User: The target is the CRISPR-associated endoribonuclease Cas2 from Phaeodactylibacter.

Target sequence: MTSYIISYDIGDDRLRDKVAALLQREGCTRVQKSVFFAPQFAIKELRALQAGLHALAGGKLAESDSILCVPVARKHLPTLLWEGASPGLEGTLKDRFHILI

Starting minibinder: SSQLEDLYNELRAKAIAGLERAGVSPEISEELLRELEDAFRAGEKEPSQAKAIINLLGKMNEIMPEIRKLAQ

Backbone model:
Amino acid sequence: MTSYIISYDIGDDRLRDKVAALLQREGCTRVQKSVFFAPQFAIKELRALQAGLHALAGGKLAESDSILCVPVARKHLPTLLWEGASPGLEGTLKDRFHILI
Amino acid sequence: SSQLEDLYNELRAKAIAGLERAGVSPEISEELLRELEDAFRAGEKEPSQAKAIINLLGKMNEIMPEIRKLAQ
Repeated sequence: MTSYIISYDIGDDRLRDKVAALLQREGCTRVQKSVFFAPQFAIKELRALQAGLHALAGGKLAESDSILCVPVARKHLPTLLWEGASPGLEGTLKDRFHILI
Repeated sequence: SSQLEDLYNELRAKAIAGLERAGVSPEISEELLRELEDAFRAGEKEPSQAKAIINLLGKMNEIMPEIRKLAQ
């Protein structure tokens, strides 16, 4: 299982809002305006998220638009908790560690 | 190269392509690209790799809307 940082750069306001809503619905936590955190996704969960984003945005992205998924090494996650970078992010990381213990 | 550096190189390439499509002047282009590089260098000093990645992506998401406005 791997955590991901998902960033999107979408010019169209309506499509951008729909992408944000999909990410929230799929259990991702907003950490900045267009940056979300996907905690501890298995490959099936990631593929389902990618399929959902494709169904929503496929063929609708402008040439300059993008959606990017960046994998995060698990050993770096506890540092985010100590920084308190986002209340939503901190809560998500805590829940995942409780499940694994 | 580190994951942060690999991400920065990808983001820089996308910003350059956007600036070229928009026809942005070399002076303005250099200023926007410098902002991205500064975020990357700050991330190199950041102890949390995840925080460095989040902040770099956040800066990119500030720069790209500016490029779109200049294209209009």

The structures and binding effects discussed here may be plausible, but they are all computed, not measured.

What does K51R do to the binder?

Model: Predicted binding is weaker with K51R, so the starting design remains the parent sequence. K51, in helix 3, has no lasting contact with the target, and with arginine there the model cannot place the binder reliably. The charge is the same, and the contacts offer no explanation.

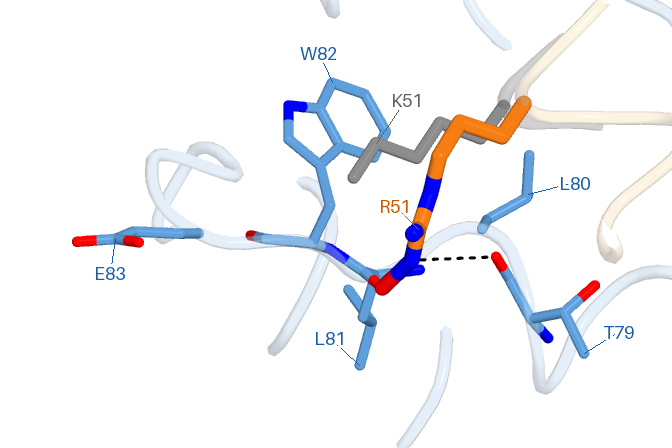
K51R near target residues T79 to E83, with the old side chain in gray, the new one in orange and the target's residues in blue. The close-ups each come from a single predicted structure, whose polar contacts are dashed; the text goes by what most predictions agree on, which may be fewer bonds.

User: And the same change in helix 1, K14R?

Model: K14R improves predicted binding and enters the parent sequence. The lysine only grazes target S66, while the arginine brushes both S66 and L68. Its longer reach and broad charged tip may suit this partly polar patch, though the contacts are light.

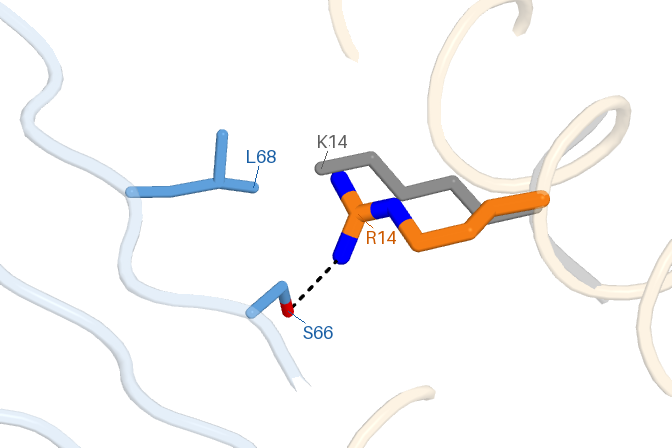
K14R with target S66 and L68.

User: What about E10Y?

Model: Computed binding goes up, and E10Y is kept. The glutamate in helix 1 makes no consistent contact, whereas the tyrosine rests against target L68. An aromatic ring probably covers that leucine better than a charged carboxylate can. One turn along the helix, binder R14 also gains a hydrogen bond to the backbone of target S64.

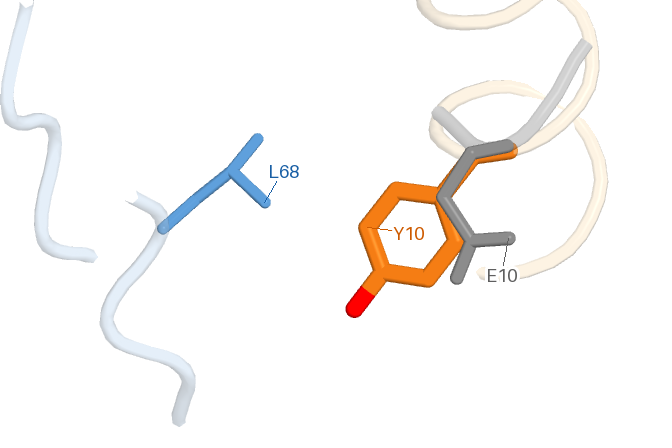
E10Y beside target L68.

User: How does L11I fare next door?

Model: It is predicted to be damaging and is dropped. Binder L11 lightly touches target L68, and isoleucine loses that touch, although new contacts appear elsewhere with target V70, H76 and T79. Isoleucine branches closer to the backbone and may fit helix 1 less well, but the contacts explain little here.

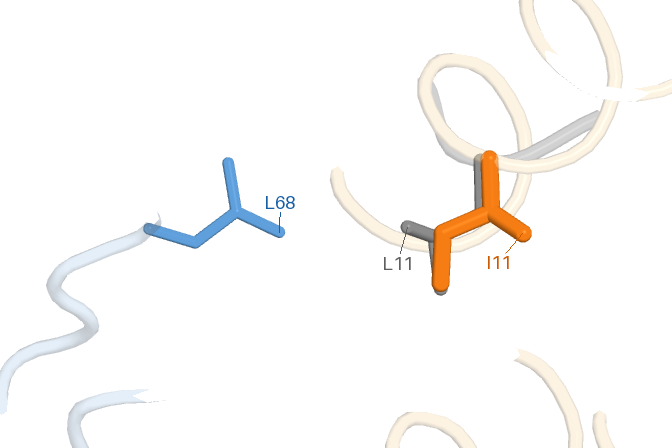
L11I beside target L68.

User: What happens with D38N/A50P?

Model: This variant is more likely to bind, by the model, and becomes the parent sequence. Position 38, in helix 2, stays clear of the target with either residue. In helix 3, A50 only skims target I5 and V72, while proline nestles against V72, H76 and L80. The binder shifts, gaining hydrogen bonds from its Q49 to target H76 and from its N61 to the backbone of target K33. Proline's compact ring plausibly suits this largely nonpolar spot, but the two changes cannot be credited separately.

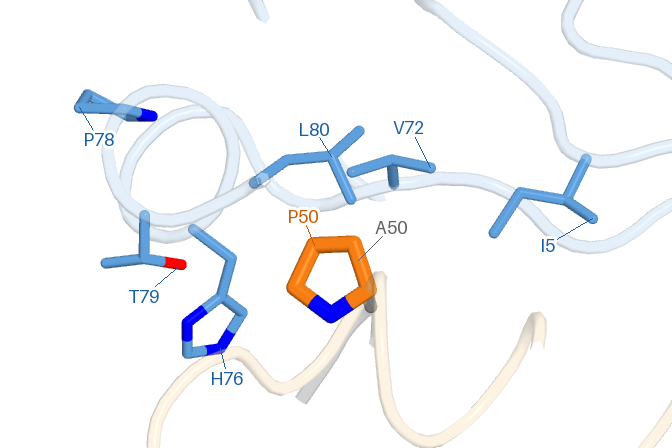
A50P among target I5, V72, H76 and L80.

User: What about N9R/M64K?

Model: Predicted binding is much weaker, and neither change is kept. Binder position 9 makes no regular contact before or after. M64, in helix 3, lies against target D9. Lysine retains that contact, adding a salt bridge to D9 and a hydrogen bond to the backbone of target S64. Meanwhile, binder R14 trades a bond with target S66 for one with the D65 backbone, and binder N61 loses its bond to target K33.

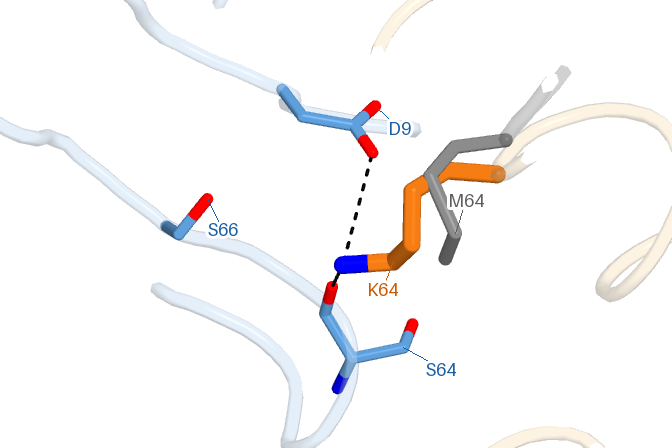
M64K with target D9, S64 and S66.

User: And M64K alone?

Model: Computed binding again falls sharply, so the lysine does harm without N9R, and methionine stays. The salt bridge to target D9 forms, and binder I54 picks up target W82. However, binder N55 loses its hydrogen bond to target Q32, and binder N61 loses those to the K33 and S34 backbone. Lysine may be costly to bury here, or may disturb how helix 3 sits. A new salt bridge need not outweigh such costs.

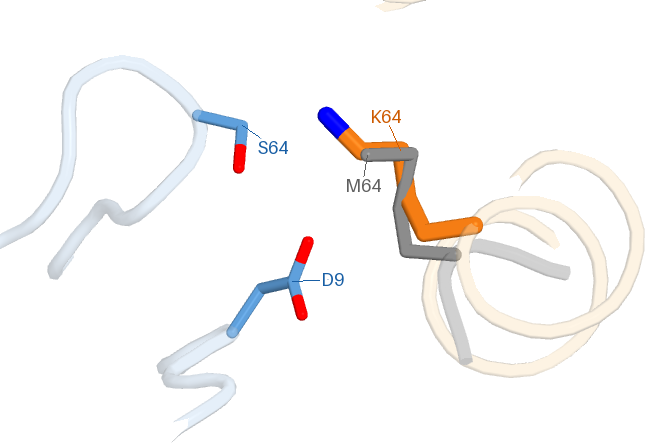
M64K alone, with target D9 and S64.

User: How does N55D/M60F compare with the parent sequence?

Model: It is predicted to be advantageous, and both changes in helix 3 carry forward. D55 hydrogen-bonds to target Q32, as the asparagine does. M60 has no stable contact, but phenylalanine leans on target D9, perhaps because its broad, rigid ring fills space at the edge of the interface. Binder R14 also switches its hydrogen bond from target S66 to the D65 backbone. Either change, or both, could account for the gain.

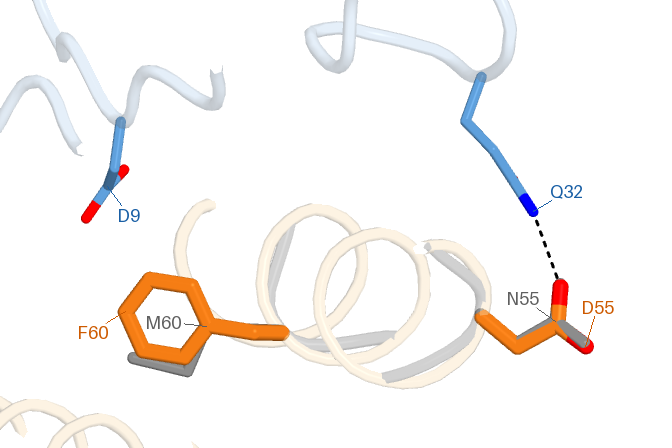
N55D/M60F with target D9 and Q32, the old binder overlaid on the new pose.

User: What does I53Q/I54V do?

Model: The binder becomes far less likely to bind, by the model, and the variant is discarded. In the parent sequence, I53 covers target I5 and V70, and I54 covers I5, V31 and Q32. The variant has no dependable bound position. Glutamine brings a polar group to this hydrophobic strand surface and valine offers less bulk, so either could undermine the packing.

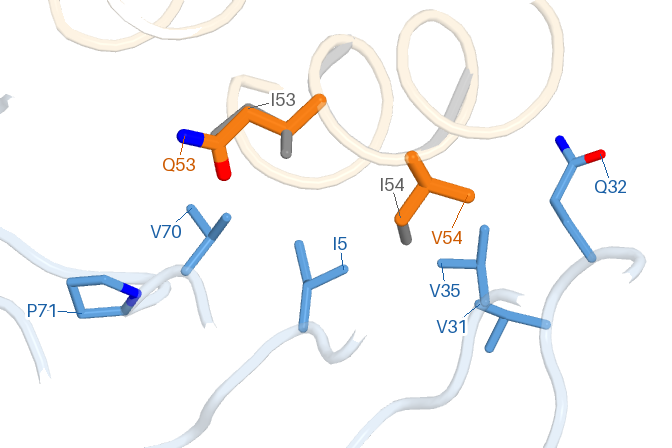
I53Q/I54V overlaid on the earlier design's pose, with target I5, V31, Q32 and V70.

User: And L7K/L57K?

Model: Predicted binding is greatly reduced, so both leucines stay. L7, in helix 1, has no persistent target contact in the parent sequence, while L57 sits against target S7 and V35. With the lysines, the model finds no convincing arrangement of the complex. Burying a charge at 57 is a likely problem, though losing L7 could also loosen the binder's own fold.

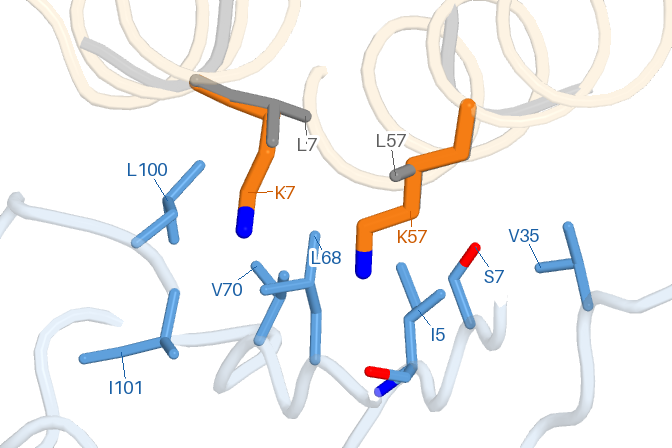
L7K/L57K overlaid on the earlier design's pose, with target S7, V35, L68 and V70.

User: What about F60Y/R68M?

Model: Computed binding goes down steeply, and the parent sequence stands. Binder R68, in helix 3, forms salt bridges with target D9 and D65, lies against G11 and hydrogen-bonds to the S64 backbone. Methionine keeps none of this. Tyrosine at 60 only grazes target D9, and binder N61 lets go of target S34. Removing the positive charge between two aspartates seems the likelier cause, but the hydroxyl added at 60 may contribute.

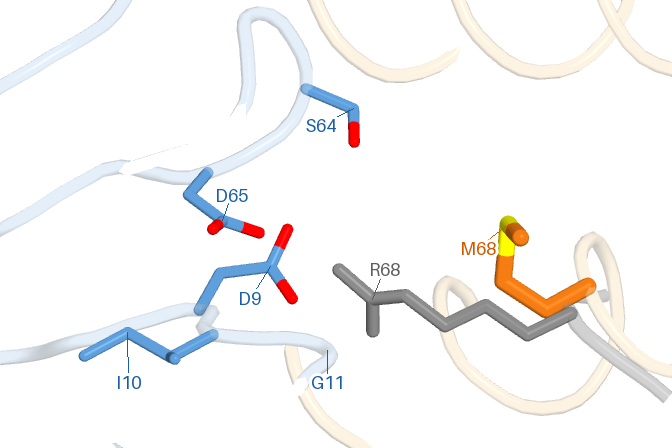
R68M with target D9, G11, S64 and D65.

User: How does R14M turn out?

Model: R14M weakens predicted binding and is not adopted. The arginine donates hydrogen bonds to the backbone of target S64 and D65, while methionine merely brushes S64 to S66. Binder R21 gains contact with target E63, but binder N61 loses S34. This loop appears to favor a long hydrogen-bond donor over a nonpolar chain of similar shape.

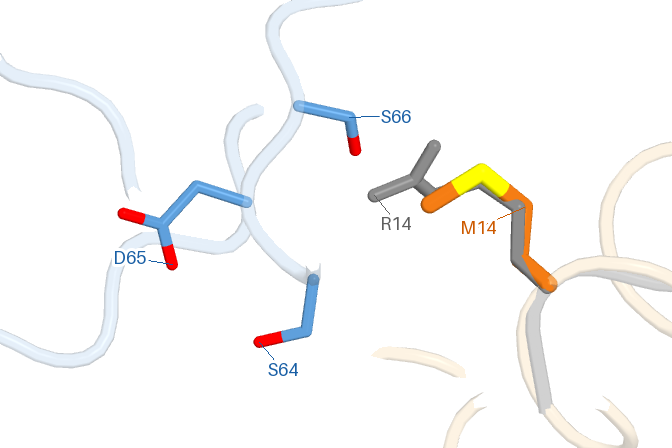
R14M with target S64, D65 and S66, the old binder overlaid on the new pose.

User: And R14H/D55Y?

Model: The pair is predicted to be very damaging and is set aside. Histidine keeps the bond to the target S64 backbone but misses D65, and tyrosine at 55 replaces the hydrogen bond to target Q32 with a faint touch. The binder shifts: its R21 and R68 gain contacts, but its L57 leaves target V35 and its N61 leaves S34. Histidine may be too short, tyrosine too bulky, or both.

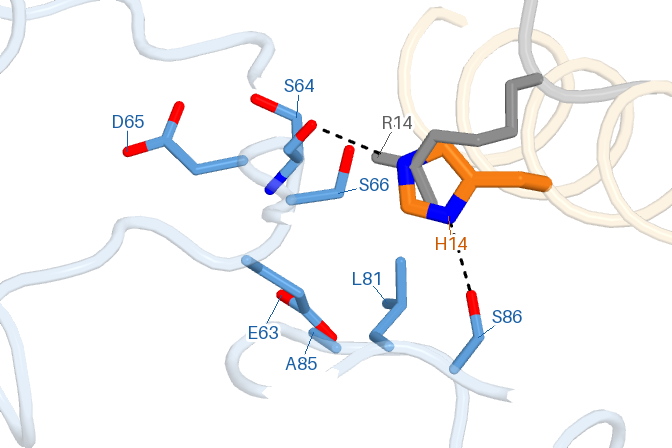
R14H with target E63, S64, D65 and S66.

User: What is the effect of Y10R?

Model: Predicted binding is reduced, so tyrosine stays. In the parent sequence its ring lies against target L68 and L93, whereas arginine just reaches L68. Contacts appear with target T79 and W82, but binder D55 loses its bond to Q32 and binder N61 its packing against S34. With glutamate also faring worse than tyrosine, these leucines seem to prefer a ring to a charge of either sign.

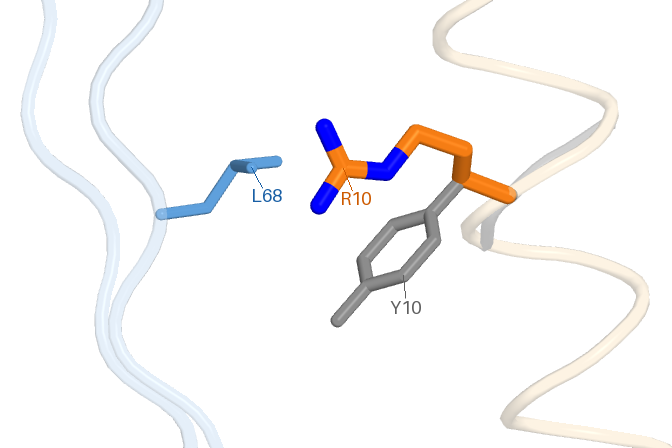
Y10R beside target L68, the old binder overlaid on the new pose.

User: What about Q3I?

Model: By the model, this variant is less likely to bind, and glutamine is retained. Q3, near the start of helix 1, hydrogen-bonds to the backbone of target P71. Isoleucine's side chain cannot do that, and only skims V70, P71, R96 and F97. Binder D6, L7 and R14 gain contacts with target R96, F97 and D9, respectively, but these apparently do not make up for the lost bond.

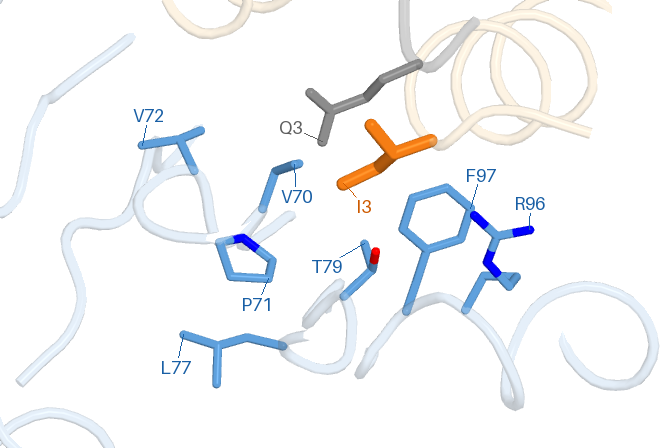
Q3I with target V70, P71, R96 and F97.

User: How does Y10Q/L57Y do?

Model: Predicted binding is far weaker, and the parent sequence is unchanged. The variant gives up the ring against target L68 and L93 and the leucine against S7 and V35, and the model cannot settle on a placement for it. Glutamine offers less nonpolar surface, while tyrosine may crowd the center of the interface. Their separate shares are unknown.

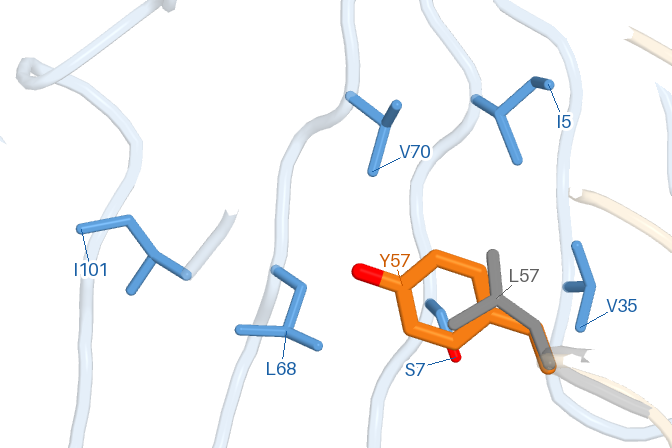
L57Y overlaid on the earlier design's pose, with target I5, S7 and V35.

User: And R68K?

Model: Computed binding goes down, so arginine stays. Lysine preserves both salt bridges, to target D9 and D65, and the bond to the S64 backbone, but rests against S64 instead of G11. Binder F60 also loses target D9, and binder N61 loses S34. Charge alone seems insufficient, and arginine's broad, flat tip may hold helix 3 in a better position.

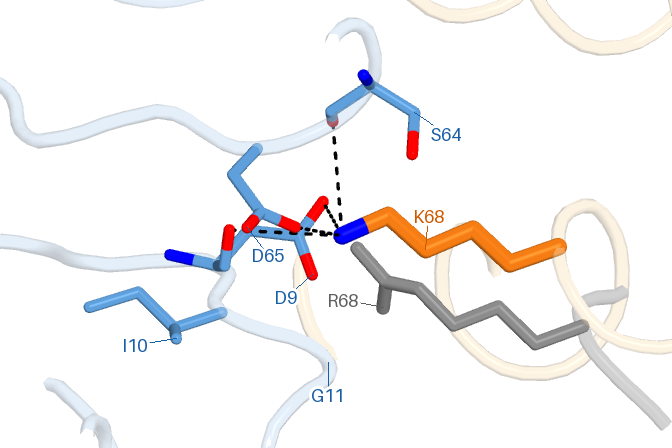
R68K with target D9, G11, S64 and D65.

User: Which design comes out best, and what does this target want from a binder?

Model: The best carries E10Y/K14R/D38N/A50P/N55D/M60F. Its predicted binding is much stronger than that of the starting design, and its interface is modelled with confidence.

Final sequence: SSQLEDLYNYLRARAIAGLERAGVSPEISEELLRELENAFRAGEKEPSQPKAIIDLLGKFNEIMPEIRKLAQ

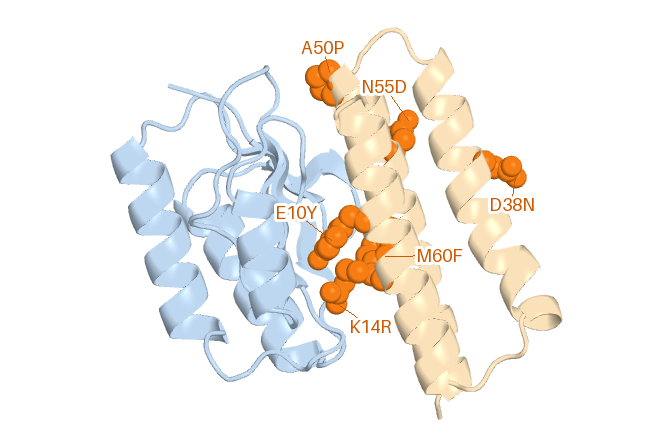
The final complex, with the target in pale blue, the binder in pale orange and the side chains that differ from the start as orange spheres.

The predictions favor a nonpolar face on helix 3, with I53, I54 and L57 covering the target's strands around I5, V31, V35 and V70. P50 and F60 extend that face to target V72 and D9, although each enters with a second change. Alongside, binder D55 hydrogen-bonds to target Q32, and binder N61 to S7 and the S34 backbone. Position 61 is never varied, but many weaker variants lose its contact with S34. Near the target's D9 and D65, the model prefers neutral methionine at binder position 64 and arginine at 68.

On helix 1, the predictions favor glutamine at 3 to bond with the target P71 backbone, an aromatic ring at 10 against target L68 and L93, and arginine at 14 to bond with the S64 and D65 backbone.

They disfavor charge at binder position 10, lysine at 64 or 68, and nonpolar replacements for the hydrogen-bonding side chains at 3 and 14. Variants that alter the polarity or size of binder residues 53, 54 and 57 fare very poorly, though the evidence comes from paired changes. Even conservative changes with little target contact, such as L11I and K51R, can lower predicted binding.